# Minibinder design against a DUF504 domain-containing protein

The target was a DUF504 domain-containing protein from a Euryarchaeota archaeon.

Target sequence: MGEPLFPRDVLNRIKWTSGSSLTRAQVVILHRGAPGDRKKIPGSQIISVGHLFFETTEATIPLHRILEIWYDGKLLFDRGSVRNKESD

Starting minibinder sequence: SERLIRLVLYILEAIRRMGPPAGADPARRAFRWIRREAAGNPELIRYARSYLEDVFPDNPAFLRFLAQ

Modelled complex:
């Protein structure tokens, strides 16, 4: 059993890995009031990734609100909301 | 310090996995601990409060506790 995967580590890995770019990422956050309480943030809007918050062109968002991180159509981070999928 | 931040992140994740209602009492104890240990880092306290508000959105007593 390994330690928990944190979204900051995933974003930084994309940002600093040769051949990768945040512009090919998509971040899904918890956003009360939106359809499904979710909002998609294209990685091209991400200005900086701090220790606890990340900044976009529109807002400063706590990293814990990240539900999913996608890169080139591949899911790289999921906050573990998958209990219902076990029954399927 | 970065070590304290990581420890707080692990604690908050454990509480999120417990969820409501079971995680509420552990969350109270954890948040008191965080306020004490991270007193010099108000950003970390604000982050932890925001985190726990998202975990327990329908618990008014807990939300009042967080606001203290």
């Amino acid at each position: 059993m390994g330690e928990p995967l944190f979204p900051r580590d995933v974003l930084n890995r994309i940002k600093w890995t040769s051949g990768s770019s945040l512009t090919r990422a998509q971040v899904v956050i918890l956003h009360r009031g939106a359809p499904g309480d979710r909002k998609k943030i294209p990685g091209s809007q991400i200005i900086s990734v701090g220790h606890l918050f990340f900044e976009t062109t529109e807002a400063t968002i706590p990293l814990h609100r990240i539900l999913e991180i996608w890169y080139d159509g591949k899911l790289l981070f999921d906050r573990g909301s998958v209990r219902n999928k076990e029954s399927d | 310090s970065e070590r304290l931040i990581r420890l707080v992140l692990y604690i908050l994740e454990a509480i999120r996995r417990m969820g409501p209602p079971a995680g509420a009492d552990p969350a109270r104890r954890a948040f008191r601990w965080i306020r004490r240990e991270a007193a010099g880092n108000p950003e970390l306290i604000r982050y932890a409060r925001s985190y726990l508000e998202d975990v327990f959105p329908d618990n008014p007593a807990f939300l009042r506790f967080l606001a203290q």

All structures and effects described here were computed, and none was confirmed by experiment.

Step 1. R6L/R16K/S50A/Y51W was predicted to weaken binding relative to the starting design, which remained the parent sequence. In the parent, binder Ser50 and the backbone of Tyr51, both on helix 3, hydrogen-bonded to target His64. On helix 1, Arg16 bonded to the backbone of target Arg79, and Arg6 grazed target Phe6. The variant could not be placed reliably on the target. Losing the serine hydroxyl may have contributed, but the four mutations were not separated.

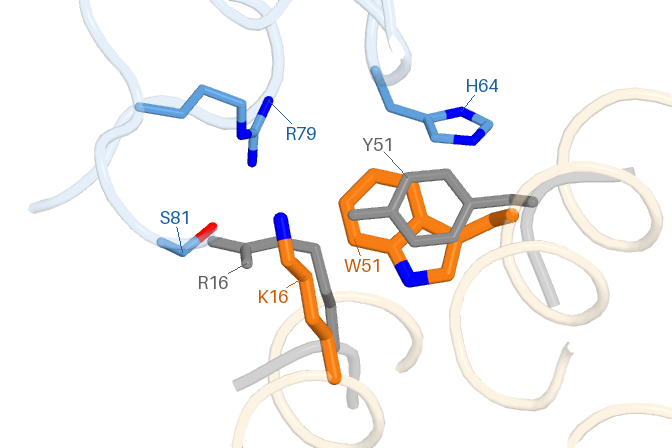
R16K and Y51W near target His64, Arg79 and Ser81, with old side chains in gray, new ones in orange and target residues in blue. Here and below, any dashes link polar atoms that lie close in one sampled model; the text follows the consensus of the predictions, so the two can differ.

Step 2. I5Q/E43W/D54W/P57E was strongly disfavored by the calculation and was dropped. Binder Asp54 had formed a salt bridge with target Arg65 and rested against Leu30 and His64, while binder Glu43 had lain on target Leu52 and Phe53. The other two mutated residues had made only marginal contact. No dependable complex emerged, possibly because the bulky tryptophans crowded the interface and removed the charge pair.

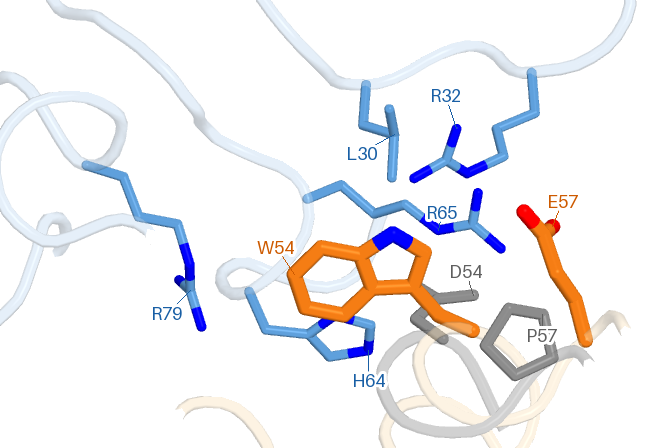
D54W and P57E with target Leu30, Arg32, His64, Arg65 and Arg79.

Step 3. For R16Y/Y51N, the predicted effect was strongly negative, and the parent sequence was kept. The mutations replaced the binder side chains that had leaned on target Arg79 and His64, respectively, and left the binding mode uncertain. Disturbing contacts on helices 1 and 3 at once may have been too costly.

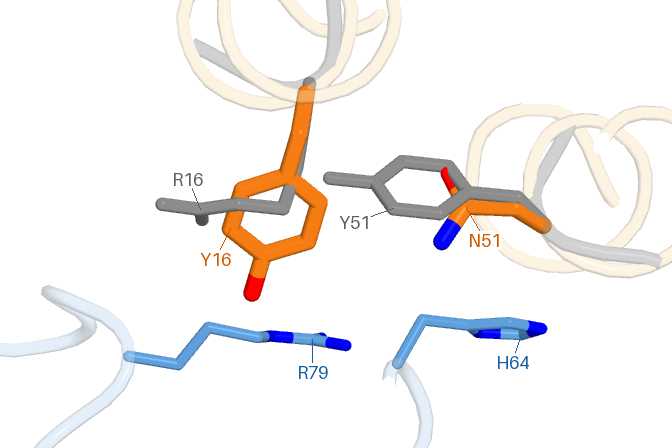
R16Y and Y51N, superimposed on the parent's pose, beside target His64 and Arg79.

Step 4. L9K was predicted to strengthen binding and entered the parent sequence. Leu9, on binder helix 1, had lain against target Phe6. Lysine kept that contact and added a hydrogen bond to the backbone of target His51. It probably suited the site because its long aliphatic stem can cover a ring while its amine reaches a carbonyl. Elsewhere, binder Glu2 gained contact with target His51, whereas binder Tyr47 and Asp54 stopped packing against target Pro62 and His64, respectively.

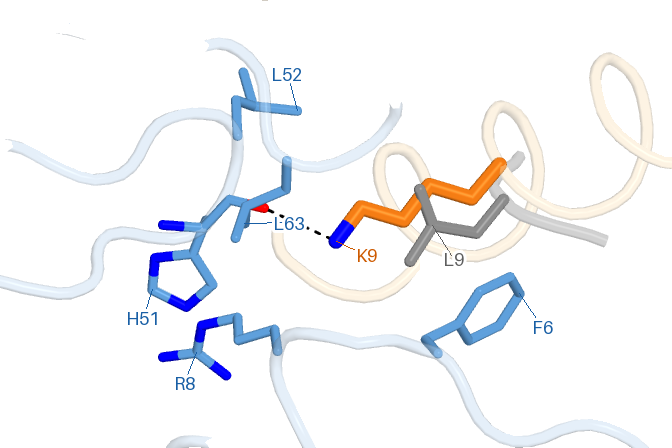
L9K among target Phe6, Arg8, His51, Leu52 and Leu63.

Step 5. R6H/E43M/L44F/E53R was predicted to diminish binding sharply and was discarded. Binder Arg6 had by now settled against target Phe6, but histidine found no stable partner. On helix 3, Met43 kept target Phe53 and lost Leu52, Phe44 met target Leu52 as leucine had, and position 53 stayed out of contact. The binder shifted, parting its Glu2 from target His51 and its Lys9 from target Phe6, so a loosened helix 1 may explain the decline.

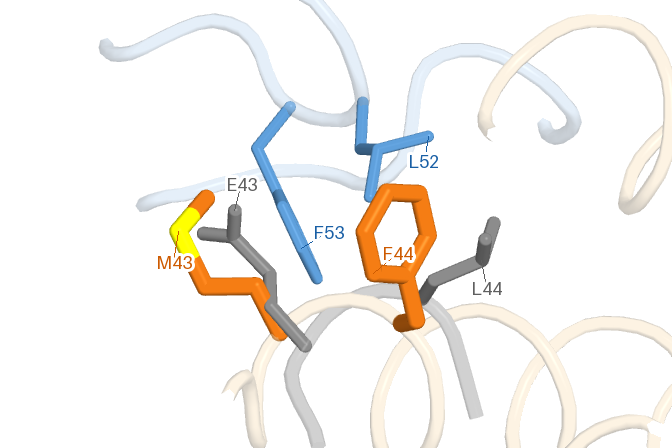
E43M and L44F next to target Leu52 and Phe53.

Step 6. The calculation heavily disfavored Y10L/Y51T/D54F/V55Y, leaving the parent sequence unchanged. Binder Tyr10 had contacted target Phe6, and binder Tyr51 had engaged target His64 and Arg79, while Val55 had no lasting contact. The variant had no trustworthy placement. One plausible cause was that phenylalanine, like tryptophan before it, could not replace the salt bridge from binder Asp54 to target Arg65.

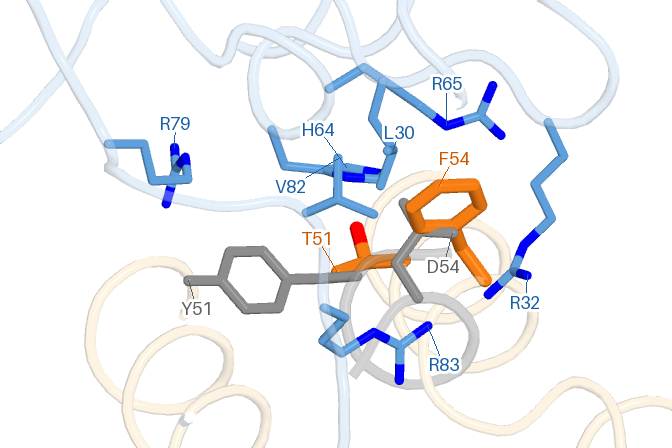
D54F and Y51T with target residues including Leu30, Arg32, His64, Arg65 and Arg79.

Step 7. Y47Q alone was predicted to be highly deleterious and was rejected. Tyr47, on binder helix 3, had spanned target Leu52, Phe53 and His64. With glutamine there, no well-defined complex was obtained. This largely nonpolar patch appeared to need a broad ring, for which a flexible, polar amide was a poor substitute.

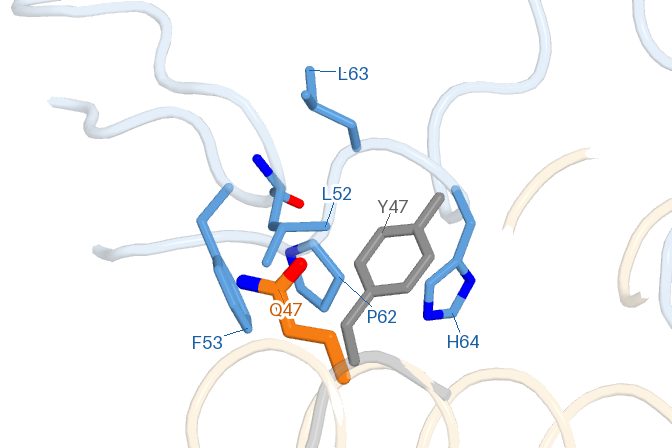
Y47Q, overlaid on the parent's pose, with target Leu52, Phe53, Pro62, Leu63 and His64.

Step 8. I5E/K9Y/Y51T/V55Y was predicted to weaken binding greatly and was not carried forward. Several contacts appeared, including salt bridges from binder Glu2 and Glu5 to target Arg8 and a hydrogen bond from binder Tyr55 to target Arg79. However, binder Tyr9 lay on target Phe6 and Pro7 without lysine's bond to the His51 backbone. On helix 3, Ser50 and Thr51 no longer hydrogen-bonded to target His64, and Asp54 left target Leu30. The new polar contacts apparently did not compensate for those lost.

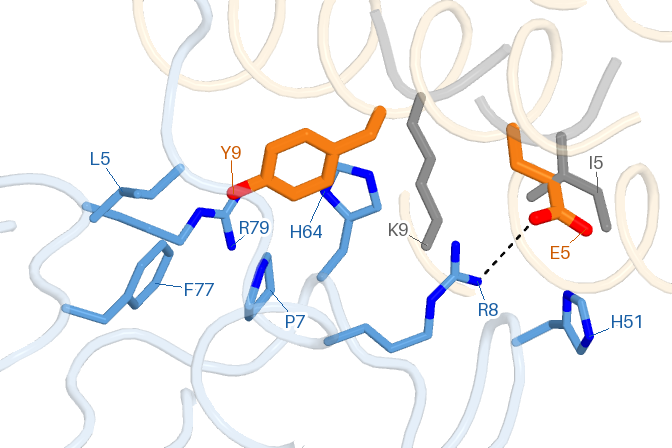
K9Y and I5E with target residues including Leu5, Pro7, Arg8 and His51.

Step 9. Y51A/P57E was predicted to boost binding, and both mutations joined L9K in the parent sequence. Binder Ala51 gave up tyrosine's hydrogen bond to target Arg79 but kept both the packing and the backbone hydrogen bond with His64. In the loop after helix 3, Pro57 had only brushed target Arg32, whereas Glu57 formed a salt bridge with it. Binder Tyr47 also regained target Pro62. The charge pair and a closer fit of helix 3 were both plausible causes, although neither mutation was tested alone.

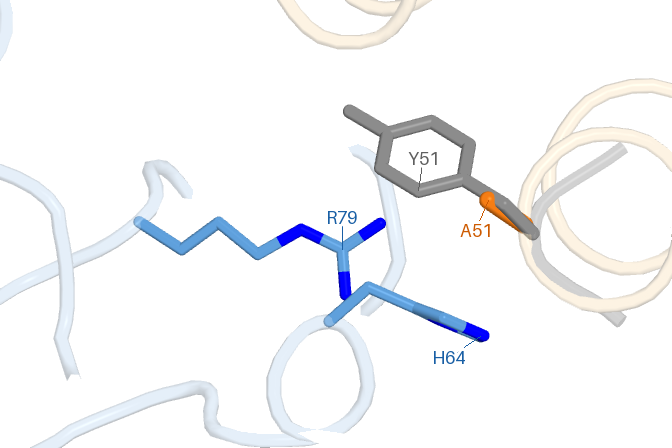
Y51A beside target His64 and Arg79.

Step 10. Y47K/D54N/V55A/E57N had a strongly negative predicted effect and was set aside. It removed the binder ring that had covered target Leu52, Pro62, Leu63 and His64, along with the charges that paired binder Asp54 with target Arg65 and binder Glu57 with target Arg32. No reliable arrangement was found. Given step 7, losing the tyrosine might have been enough.

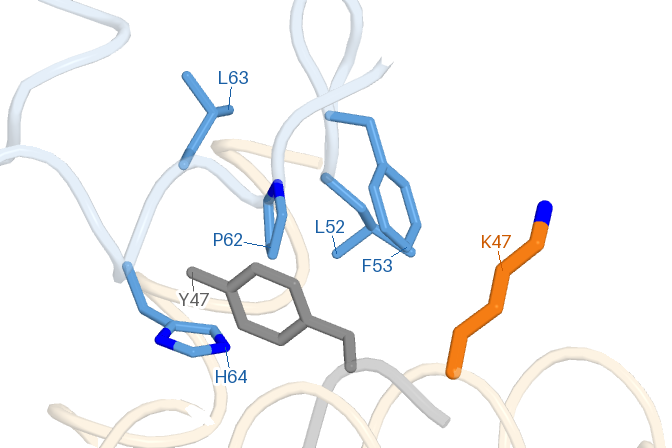
Y47K, laid over the parent's pose, with target Leu52, Phe53, Pro62, Leu63 and His64.

Step 11. A39P was predicted to be neutral, so the parent sequence stood. Neither alanine nor proline at this binder loop position made persistent contact with the target. A salt bridge between binder Arg6 and target Glu3 disappeared at no evident cost, suggesting that it contributed little.

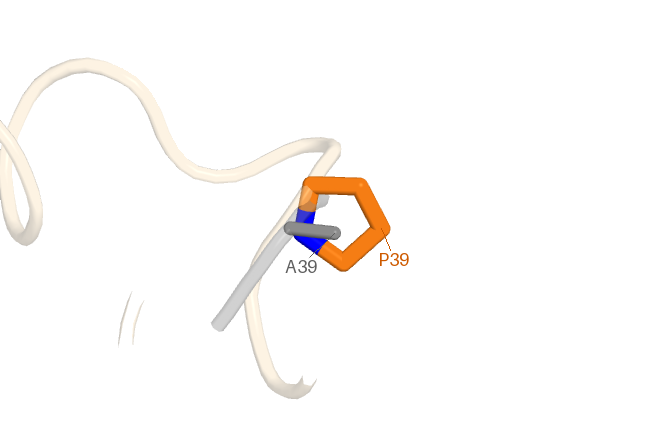
A39P, with no target residue close enough to be drawn.

Step 12. E2K/I5Q/K9E/A51L was predicted to diminish binding and was not retained. Binder Lys2 lost glutamate's contact with target His51. Binder Glu9 still lay on target Phe6 but lacked the bond to the His51 backbone, as expected if that site needed a hydrogen-bond donor, although binder Gln5 now made such a bond. Binder Leu51 preserved the contacts with target His64, while binder Arg16 lost its bond to the backbone of target Arg79. Any of these losses could have contributed.

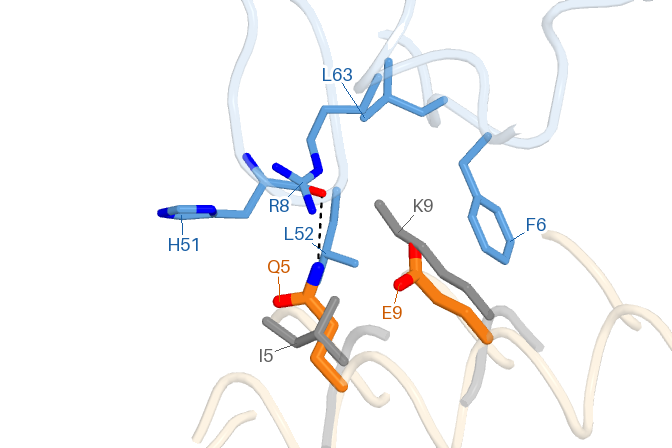
K9E and I5Q near target Phe6, Arg8, His51, Leu52 and Leu63.

Step 13. The calculation neither favored nor disfavored A22S/A39P, and the pair was not adopted. Both positions lay in binder loops and lacked stable target contacts before and after mutation. As in step 11, binder Arg6 lost its salt bridge to target Glu3 without apparent consequence.

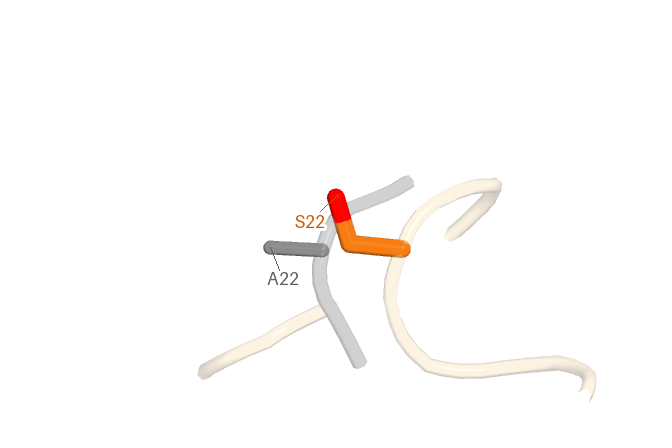
A22S, with no target residue within drawing distance.

Step 14. A51S/D54K was predicted to be severely deleterious, and the parent sequence was retained. Binder Ala51 had sat against target His64, and binder Asp54 against target Leu30 and Arg65. The variant's position on the target was unresolved. Lysine would bring a positive charge close to target Arg65 and Arg32, making repulsion a likely factor, though the serine may have shared the blame.

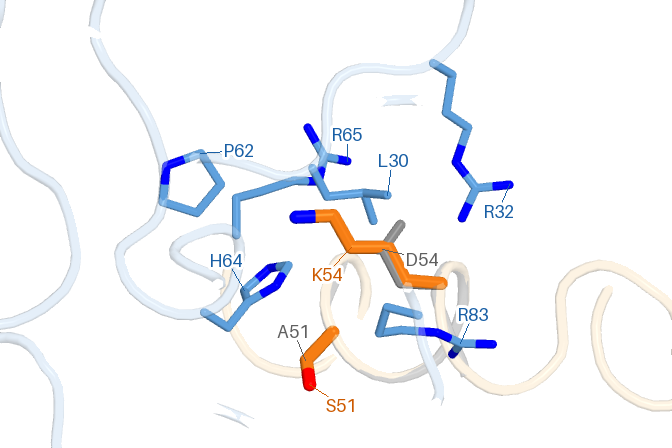
D54K and A51S, superimposed on the parent's pose, with target residues including Leu30, Arg32, His64 and Arg65.

Step 15. For A51T, the predicted effect was negative, so alanine stayed. Threonine made the same kinds of contact with target His64, but binder Tyr47 lost target Pro62 and binder Arg16 lost its bond to the backbone of target Arg79. That bond had also vanished in the variant carrying A51L. The branched side chain, which is less suited to a helix than alanine, may have altered how helix 3 was seated.

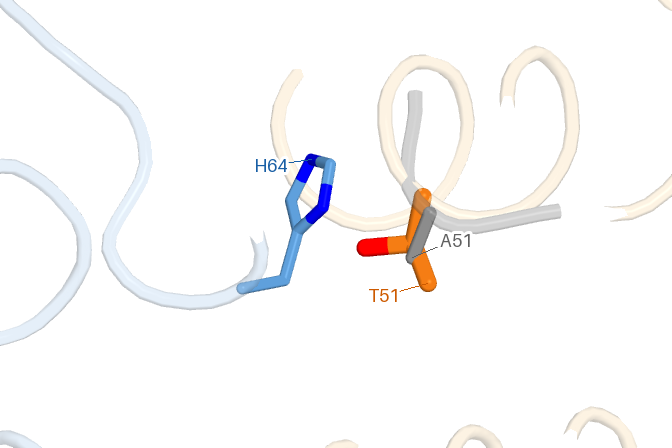
A51T next to target His64.

Step 16. P20S/A24I/A39P/V55I was predicted to be beneficial, and all four mutations were kept. None of these binder positions, in loops (20 and 39), helix 2 (24) or helix 3 (55), touched the target consistently before or after. Binder Tyr10 exchanged target Pro4 for Leu5, and binder Arg6 lost its salt bridge to target Glu3. The contacts did not clearly explain the gain, and A39P alone had been neutral.

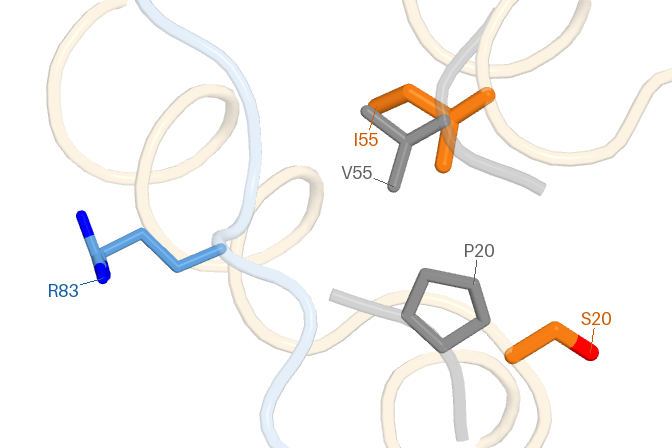
P20S and V55I with target Arg83.

The best design carried L9K/P20S/A24I/A39P/Y51A/V55I/P57E. It had a confidently modelled interface and was predicted to bind far better than the starting design.

Final sequence: SERLIRLVKYILEAIRRMGSPAGIDPARRAFRWIRREAPGNPELIRYARSALEDIFEDNPAFLRFLAQ

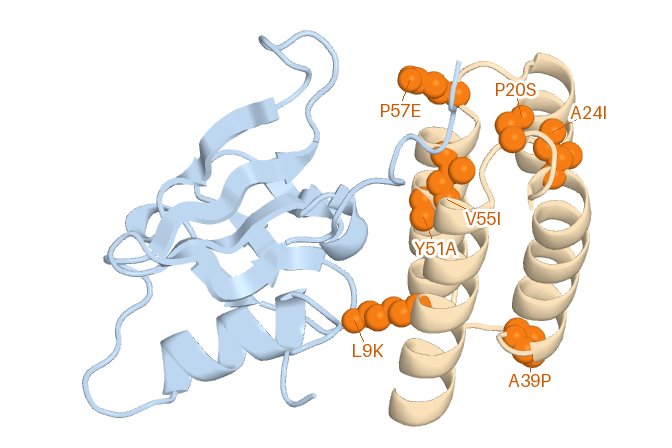
The final complex, with the target in pale blue, the binder in pale orange and side chains that differ from the start as orange spheres.

The predictions favored an interface carried by binder helices 1 and 3. On helix 3, the clearest requirement was the aromatic Tyr47, which covered target Leu52, Phe53, Pro62, Leu63 and His64, with binder Glu43, Leu44 and Arg46 packing alongside. Binder Ser50 and the backbone of Ala51 hydrogen-bonded to target His64, and the small alanine was preferred to threonine. Acidic side chains at binder positions 54 and 57 complemented target Arg65 and Arg32.

On helix 1, the calculation preferred lysine to leucine at position 9, where it combined packing against target Phe6 with a hydrogen bond to the His51 backbone. Binder Arg6 and Tyr10 also flanked target Phe6, binder Glu2 and Ile5 met target His51, and binder Arg16 bonded to the backbone of target Arg79 and Gly80 despite the nearby like charge.

The predictions argued against a flexible polar residue at binder position 47 and threonine at 51. Every variant that replaced binder Asp54, Arg16 or Lys9 was also disfavored, although each carried other mutations. New salt bridges did not improve predicted binding when they came with the loss of the hydrogen bonds to target His64 and the His51 backbone.